The target is the Mor transcription activator domain-containing protein from Neisseria.

Target sequence: MTAIEEQDFEAVRHLLPESVLALMTVIGLSETVELVKNLGGTTYPLRQGRTKGSESRLAYLEEIIGGAAGEKMVAALAPCDLFIPKCDQALLELRDRHIRRRFDVQTGKGVPAYEAVNDLALAHKLTDRHIWRILKKPDNAGEQGGLF

Starting binder sequence: SAEPRELKSVLQFFFKTGDIDRSIELFRRFLAKYPDPETEDWQKAAGVNQFLEERVEQRRRAY

Predicted starting complex, target first:
């Protein structure tokens, strides 16, 4: 599960639908991001796990977001058909912020820049050229950060 | 602590309908009825409602 920091949340908050913000309150930041990454654009039949079919579906959900978050989601919302938005713009911004931080950490430890770029390209299934483009942009602090 | 079924009903309404204005009304009623900020249910309801109220304020400023 990818670590998500509070400053990352504030940077993408304006890109997130209200339902996703509500899910973050119910199950947590990192858990909601994983849910959106894996199930975004789908309607998830959230059930209490009392039948074999719903038990298997709950097990799949818990592989994605963890057992504790799965239990919280069931306790708060089940039964319901839960629409999970795609949130592509927010996910790309989170990815790019993670890439920039990883690059800074690696090069701060003395890893040559070209090697850090190659490692990031492999990890994220992007080209080295694409990683360099991401690194040339500063972190987006949101519209408020750009104006003030 | 707050009544778990009442919060679940408000959350289910919000997730099913997407009706921000009516959801705010329901969350405010829940928070008024169970005003203990030390409970998890209060914290969840207040947190969700804060995002909804902020979105309504943004909508008003755009017009």
């Amino acid at each position: 599960m990818t670590a998500i920091e509070e400053q990352d949340f504030e940077a993408v908050r304006h890109l997130l639908p209200e339902s996703v913000l509500a899910l973050m309150t119910v199950i947590g930041l990192s858990e909601t991001v994983e849910l959106v990454k894996n199930l975004g654009g789908t309607t998830y039949p959230l059930r209490q796990g009392r039948t074999k079919g719903s038990e298997s579906r709950l097990a799949y959900l818990e592989e994605i977001i963890g057992g504790a978050a799965g239990e919280k989601m069931v306790a708060a919302l089940a039964p319901c058909d839960l629409f999970i938005p795609k949130c592509d713009q927010a996910l790309l911004e989170l990815r790019d912020r993670h890439i920039r931080r990883r690059f800074d950490v690696q090069t701060g430890k003395g890893v040559p820049a070209y090697e850090a770029v190659n490692d990031l390209a492999l990890a994220h299934k992007l080209t080295d050229r694409h990683i360099w483009r991401i690194l040339k942009k500063p972190d987006n602090a949101g519209e408020q950060g750009g104006l003030f | 602590s707050a009544e778990p079924r009442e919060l679940k009903s408000v959350l289910q309404f919000f997730f099913k309908t997407g009706d921000i204005d009516r959801s705010i009304e329901l969350f405010r009623r829940f928070l008024a009825k169970y005003p203990d900020p030390e409970t998890e249910d209060w914290q969840k309801a207040a947190g969700v409602n804060q995002f909804l109220e902020e979105r309504v304020e943004q909508r008003r400023r755009a017009y």

All structures and binding effects described here are computed, not measured.

The first candidate has glutamine in place of Lys16, a residue in the binder's first helix with no lasting contact to the target. What is the expected effect on affinity?

Prediction: An increase. Gln16 rests against the target's Cys80, though the benefit could also come from removing the lysine's charge. This candidate becomes the parent sequence, on which further changes are made.

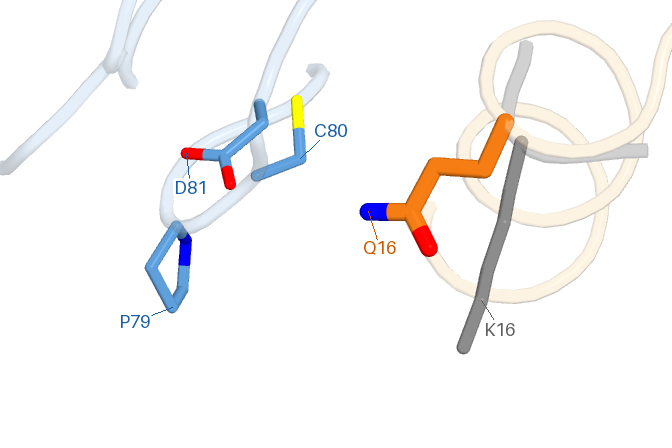
Glutamine (orange) in place of the binder's Lys16 (gray), with target residues Pro79, Cys80 and Asp81 in blue. Only one of the repeated predictions is pictured each time, with dashes for its possible hydrogen bonds; the discussion ignores those that don't recur across predictions.

The next candidate has isoleucine in place of Gln16, which touches target Cys80, and leucine in place of Lys44, which grazes target Thr25 from the third helix. What is the net effect on binding?

Prediction: A net gain, and both changes enter the parent sequence. Leu44 lies against target Thr25 and Val26, while Ile16 has no persistent partner. The binder's Lys8 also picks up target Ala78, and its Leu11 leaves target Leu77. Leucine plausibly suits the largely nonpolar patch better than lysine, but neither change can be credited alone.

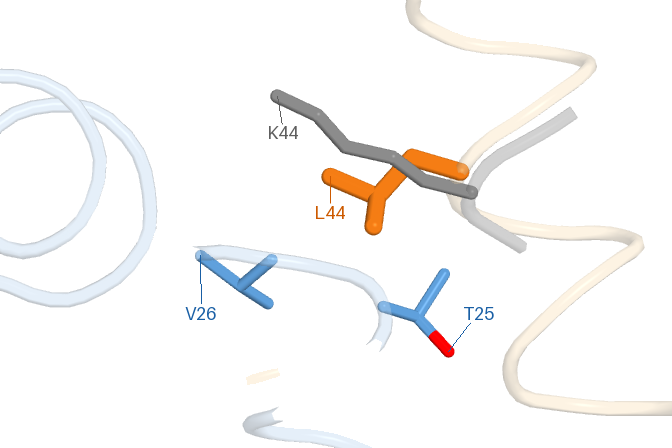
Leucine in place of Lys44, with target Thr25 and Val26.

In the binder's first helix, Gln12 touches target Leu77 and hydrogen-bonds to the backbone of Leu77 and Pro79. What is the call on leucine in place of Gln12: keep, cut or indifferent?

Prediction: Cut; modelled binding worsens sharply. No reliable bound arrangement emerges, so there are no new contacts to describe. A leucine side chain cannot form hydrogen bonds, which probably contributes.

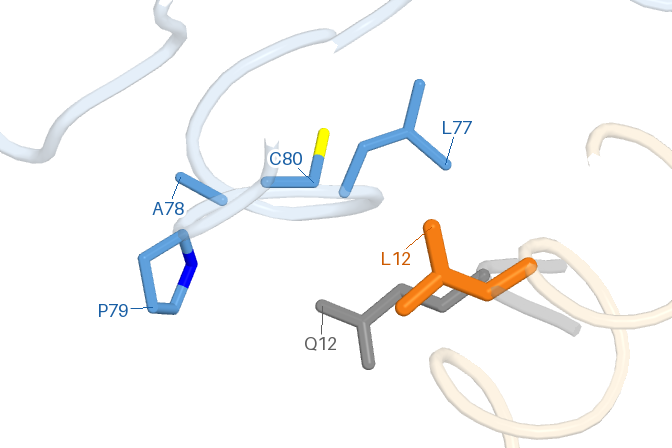
Leucine in place of Gln12, with target Leu77, Ala78, Pro79 and Cys80.

Now judge isoleucine in place of the same Gln12, with its bonds to the target backbone. Does binding drop?

Prediction: Yes, it is expected to drop, and the parent sequence stands. Ile12 sits against target Leu77 and Cys80 but makes no hydrogen bonds to them. Nonpolar contact seems a poor substitute where the target offers exposed backbone.

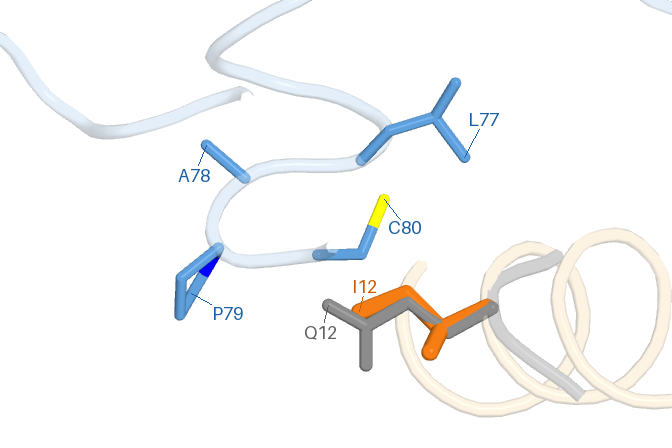
Isoleucine in place of Gln12, with the target stretch from Leu77 to Cys80.

Ile20, in the binder's second helix, leans on target Glu18. How is affinity expected to respond to lysine in place of Ile20?

Prediction: With a large decrease, so Ile20 stays. Lys20 still touches Glu18 and even adds a salt bridge to it, so the contacts do not explain the loss. Pairing opposite charges does not guarantee a gain.

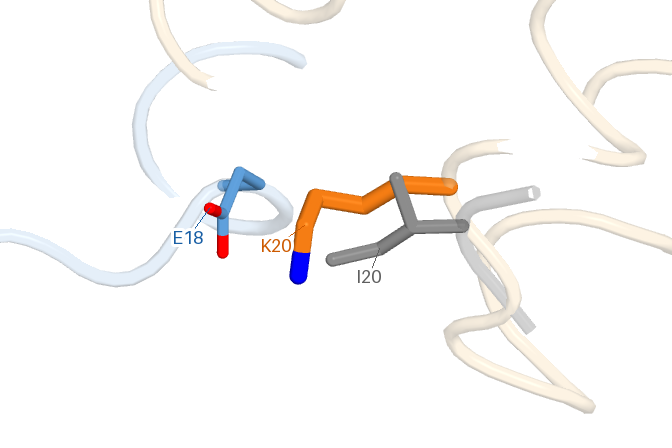
Lysine in place of Ile20, with target Glu18.

From the binder's third helix, Phe51 reaches target Phe9, Arg13 and Leu21. What is the net effect of isoleucine in place of Phe51?

Prediction: A net gain in computed binding, and Ile51 joins the parent sequence. Of those target residues it touches only Leu21. A smaller hydrophobic side chain may fit more comfortably here, although the contacts alone do not account for the improvement.

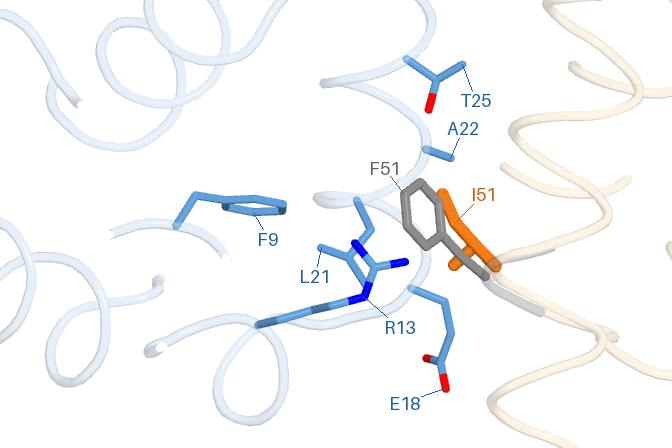
Isoleucine in place of Phe51, with target residues including Phe9, Arg13 and Leu21.

The binder's Leu44 covers target Thr25 and Val26. Is proline in place of Leu44 a change to keep, to cut or to treat as indifferent?

Prediction: Cut; binding is predicted to be much worse. The candidate cannot be placed on the target with confidence. Proline lacks the backbone amide hydrogen that helices rely on, so it may distort the third helix while also giving up leucine's reach.

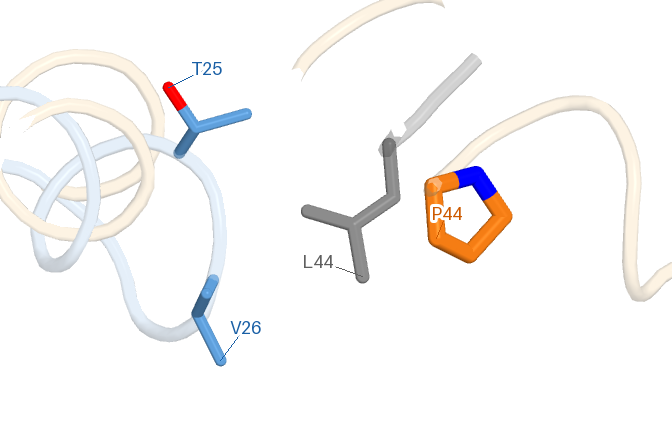
Proline in place of Leu44, superimposed on the parent's bound position, with target Thr25 and Val26.

Consider asparagine in place of Gln12, which shortens the side chain bonded to the backbone of target Leu77 and Pro79. Does binding fall?

Prediction: Yes, modelled binding falls, and Gln12 remains. Asn12 keeps the hydrogen bond to Leu77 but loses the link to Pro79, while the binder's Leu11 regains contact with Leu77. The amide apparently needs glutamine's extra length to engage this stretch fully.

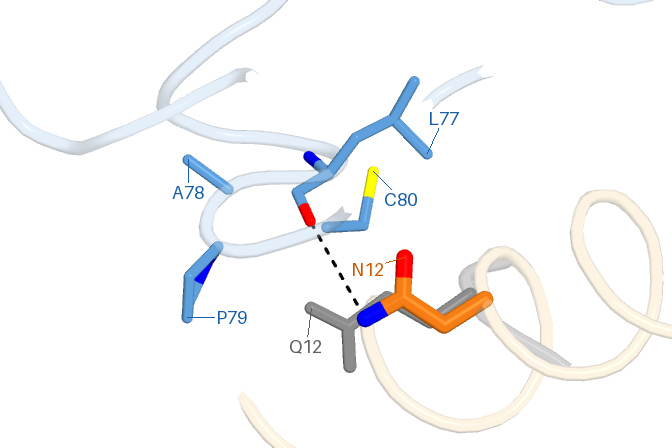
Asparagine in place of Gln12, with target Leu77, Ala78, Pro79 and Cys80.

Arg55, in the binder's third helix, lies along target Glu18, forms a salt bridge with it, and hydrogen-bonds to the backbone of target Arg13 and Leu16. What is expected of affinity with tryptophan in place of Arg55?

Prediction: A decrease, so the change is set aside. Trp55 still touches Glu18, but the salt bridge and hydrogen bonds disappear. Binder Lys8 also loses touch with target Leu77, as does binder Val48 with target Ala22. A neutral ring probably cannot replace arginine's combination of charge and hydrogen-bond donors.

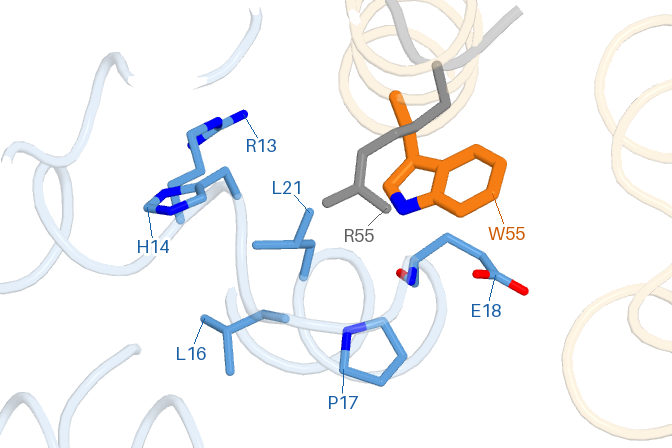
Tryptophan in place of Arg55, with target residues including Arg13, Leu16 and Glu18.

The ring of Phe14, in the binder's first helix, sits against target Glu18, Ser19 and Ala22. What net effect follows from valine in place of Phe14?

Prediction: A large net loss in computed binding, and the parent sequence is unchanged. Val14 has no sustained contact with the target. It is hydrophobic too, but is likely too short to span the gap that the ring fills.

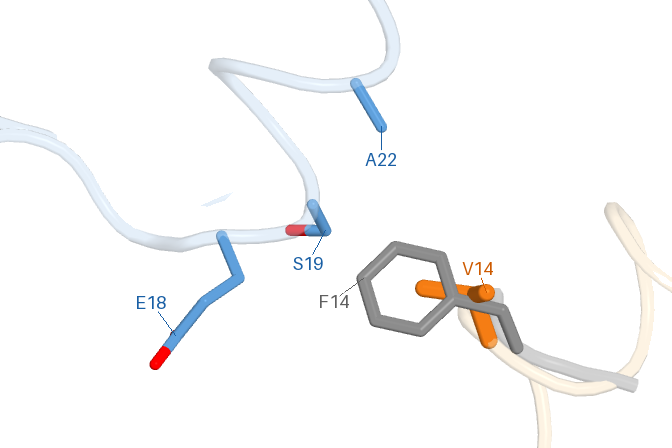
Valine in place of Phe14, with target Glu18, Ser19 and Ala22.

Glutamate in place of Gln12 puts a charged side chain of similar shape at the position that bonds to target Leu77 and Pro79. Keep, cut or indifferent?

Prediction: Cut; expected binding is far weaker. Glu12 only brushes target Leu77, Pro79 and Cys80. A carboxylate cannot donate hydrogen bonds and may be repelled by backbone carbonyl oxygens, which suggests that matching glutamine's length is not enough.

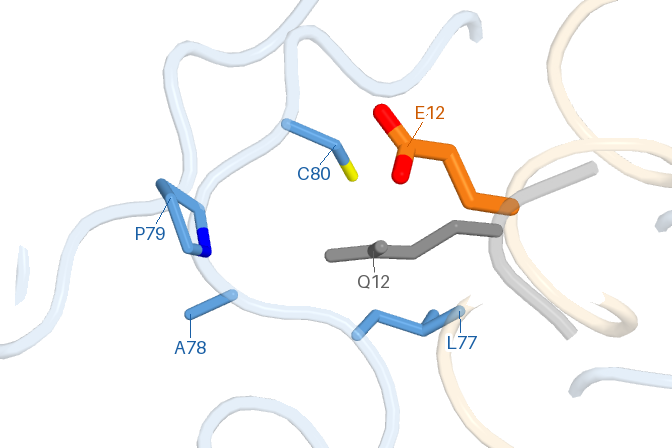
Glutamate in place of Gln12, with the target stretch from Leu77 to Cys80.

Lys8, in the binder's first helix, hydrogen-bonds to the backbone of target Ala75 and Ala78 and runs along Ala76, Leu77 and Ala78. With phenylalanine in place of Lys8, does binding drop?

Prediction: Yes, it is predicted to drop steeply, so Lys8 stays. Phe8 still lies against Ala76, Leu77 and Ala78, without the hydrogen bonds. A target helix ends here, and its exposed carbonyls may favor a flexible, positively charged neighbor over a rigid, neutral ring.

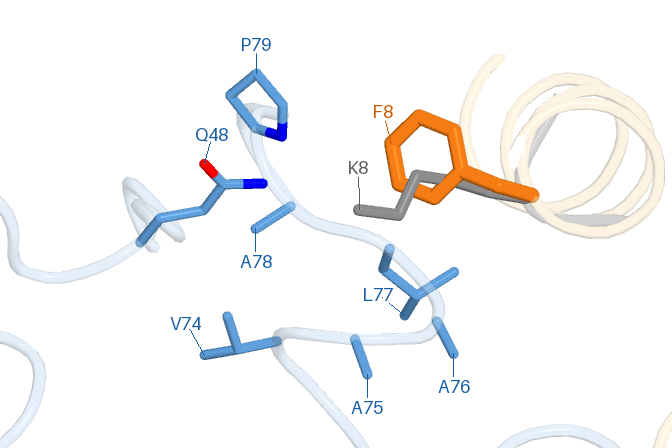
Phenylalanine in place of Lys8, with target Gln48 and Val74 through Pro79.

Another candidate has arginine in place of Lys8, the same residue that meets target Ala75 through Ala78. What is the expected shift in affinity?

Prediction: None to speak of, and the parent sequence keeps lysine. Arg8 touches target Ala76 and Leu77 but lacks lysine's backbone hydrogen bonds. Losing those bonds is therefore unlikely to be the whole explanation for the phenylalanine result; charge or flexibility may matter more.

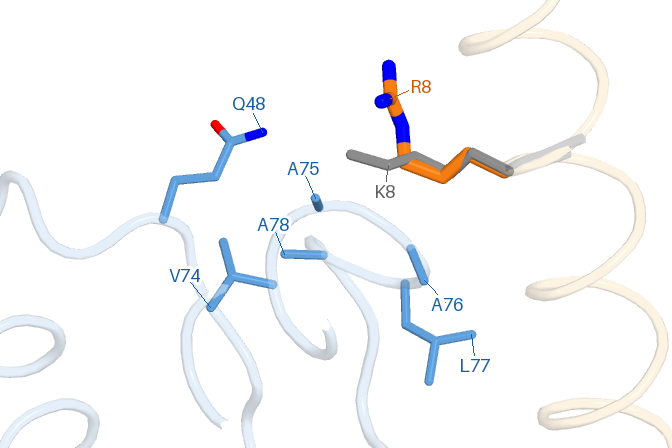
Arginine in place of Lys8, with target Gln48 and Val74 through Ala78.

Leu11 in the binder's first helix contacts target Ala76, and Leu52 in its third helix contacts target Glu18. What is the net effect of asparagine in place of Leu11 together with methionine in place of Leu52?

Prediction: A large net loss in modelled binding, and neither change is carried forward. Asn11 hydrogen-bonds to the Ala76 backbone, Met52 finds no regular partner, and binder Leu44 parts from target Thr25. Lost nonpolar contact may outweigh the new bond, but the effects of the two changes cannot be separated.

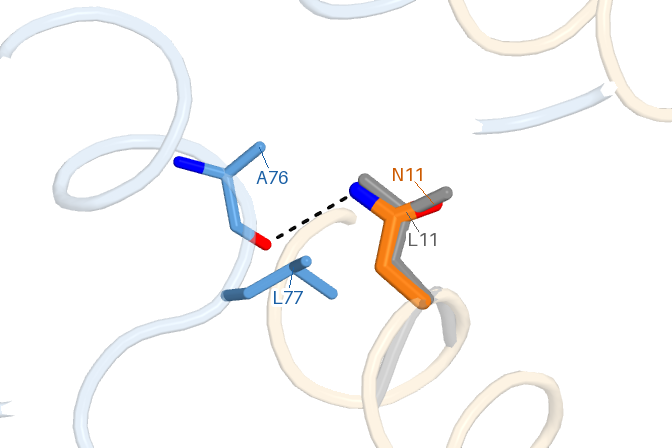
Asparagine in place of Leu11, with target Ala76 and Leu77.

Take phenylalanine in place of Gln12, which bonds to target Leu77 and Pro79, along with tyrosine in place of Phe14, which meets target Glu18, Ser19 and Ala22. What is the call: keep, cut or indifferent?

Prediction: Cut; computed binding worsens greatly, and no dependable model of the complex results. Losing glutamine's amide is a plausible cause, given the other replacements at position 12, but tyrosine's added hydroxyl could also contribute.

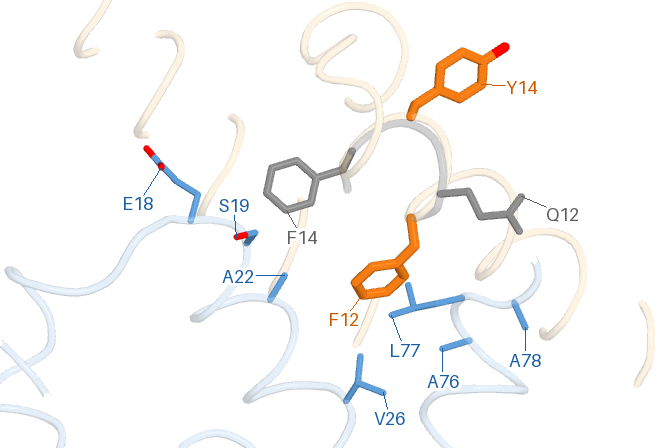
Phenylalanine in place of Gln12 and tyrosine in place of Phe14, with target residues including Glu18, Ser19, Ala22 and Leu77.

Judge asparagine in place of Ile20, the binder's second-helix neighbor of target Glu18. Does binding drop?

Prediction: No, it is expected to hold about steady, and the parent sequence retains Ile20. Asn20 stays against Glu18 and hydrogen-bonds to it, while binder Arg59 gains a salt bridge to the same residue. These polar links may only repay the cost of displacing water.

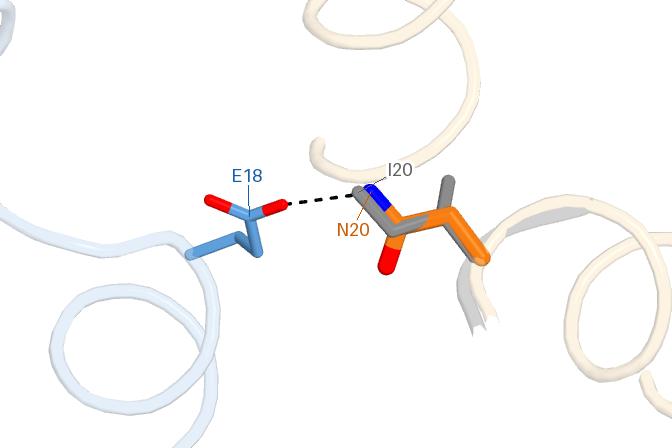
Asparagine in place of Ile20, with target Glu18.

The best candidate overall has isoleucine in place of Lys16, leucine in place of Lys44 and isoleucine in place of Phe51. It is predicted to bind far better than the starting binder, and its interface is modelled with confidence.

Final binder sequence: SAEPRELKSVLQFFFITGDIDRSIELFRRFLAKYPDPETEDWQLAAGVNQILEERVEQRRRAY

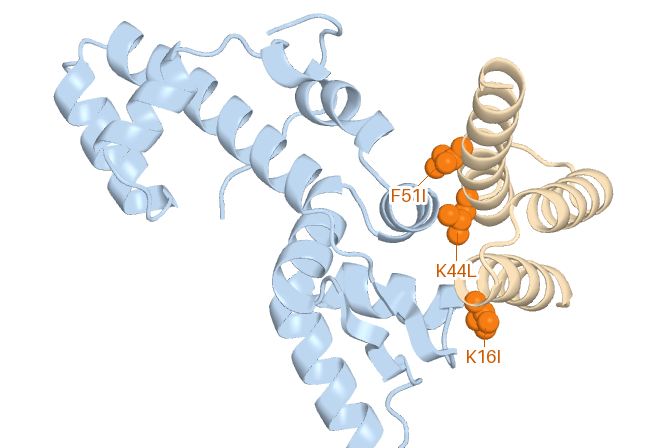
The whole final complex, with the target in pale blue, the binder in pale orange and the side chains that differ from the start as orange spheres.

Against this target, the predictions favor a hydrophobic center flanked by well-placed polar side chains. In the center, the binder's Phe14 covers target Glu18, Ser19 and Ala22. Binder Phe15 and Val48, neither of them varied, sit alongside: the former meets target Ser19, Ala22, Leu23, Leu77 and Leu82, and the latter Ala22 and Thr25. Isoleucine is preferred to phenylalanine at binder position 51, against target Leu21. Leucine at 44, against target Thr25 and Val26, is favored in combination with isoleucine at 16.

On one flank, the target backbone from Ala75 to Pro79 is best served by glutamine at binder position 12 and a long, positive side chain, lysine or arginine, at 8. On the other, arginine at 55 pairs with target Glu18 and the nearby backbone, while the binder's unvaried Glu54 pairs with target Arg13. Binder position 20 accepts isoleucine or asparagine.

The predictions argue against replacing the binder's Gln12, shrinking its Phe14, or introducing aromatic rings at 8 or 55, lysine at 20, proline at 44, or asparagine at 11 together with methionine at 52.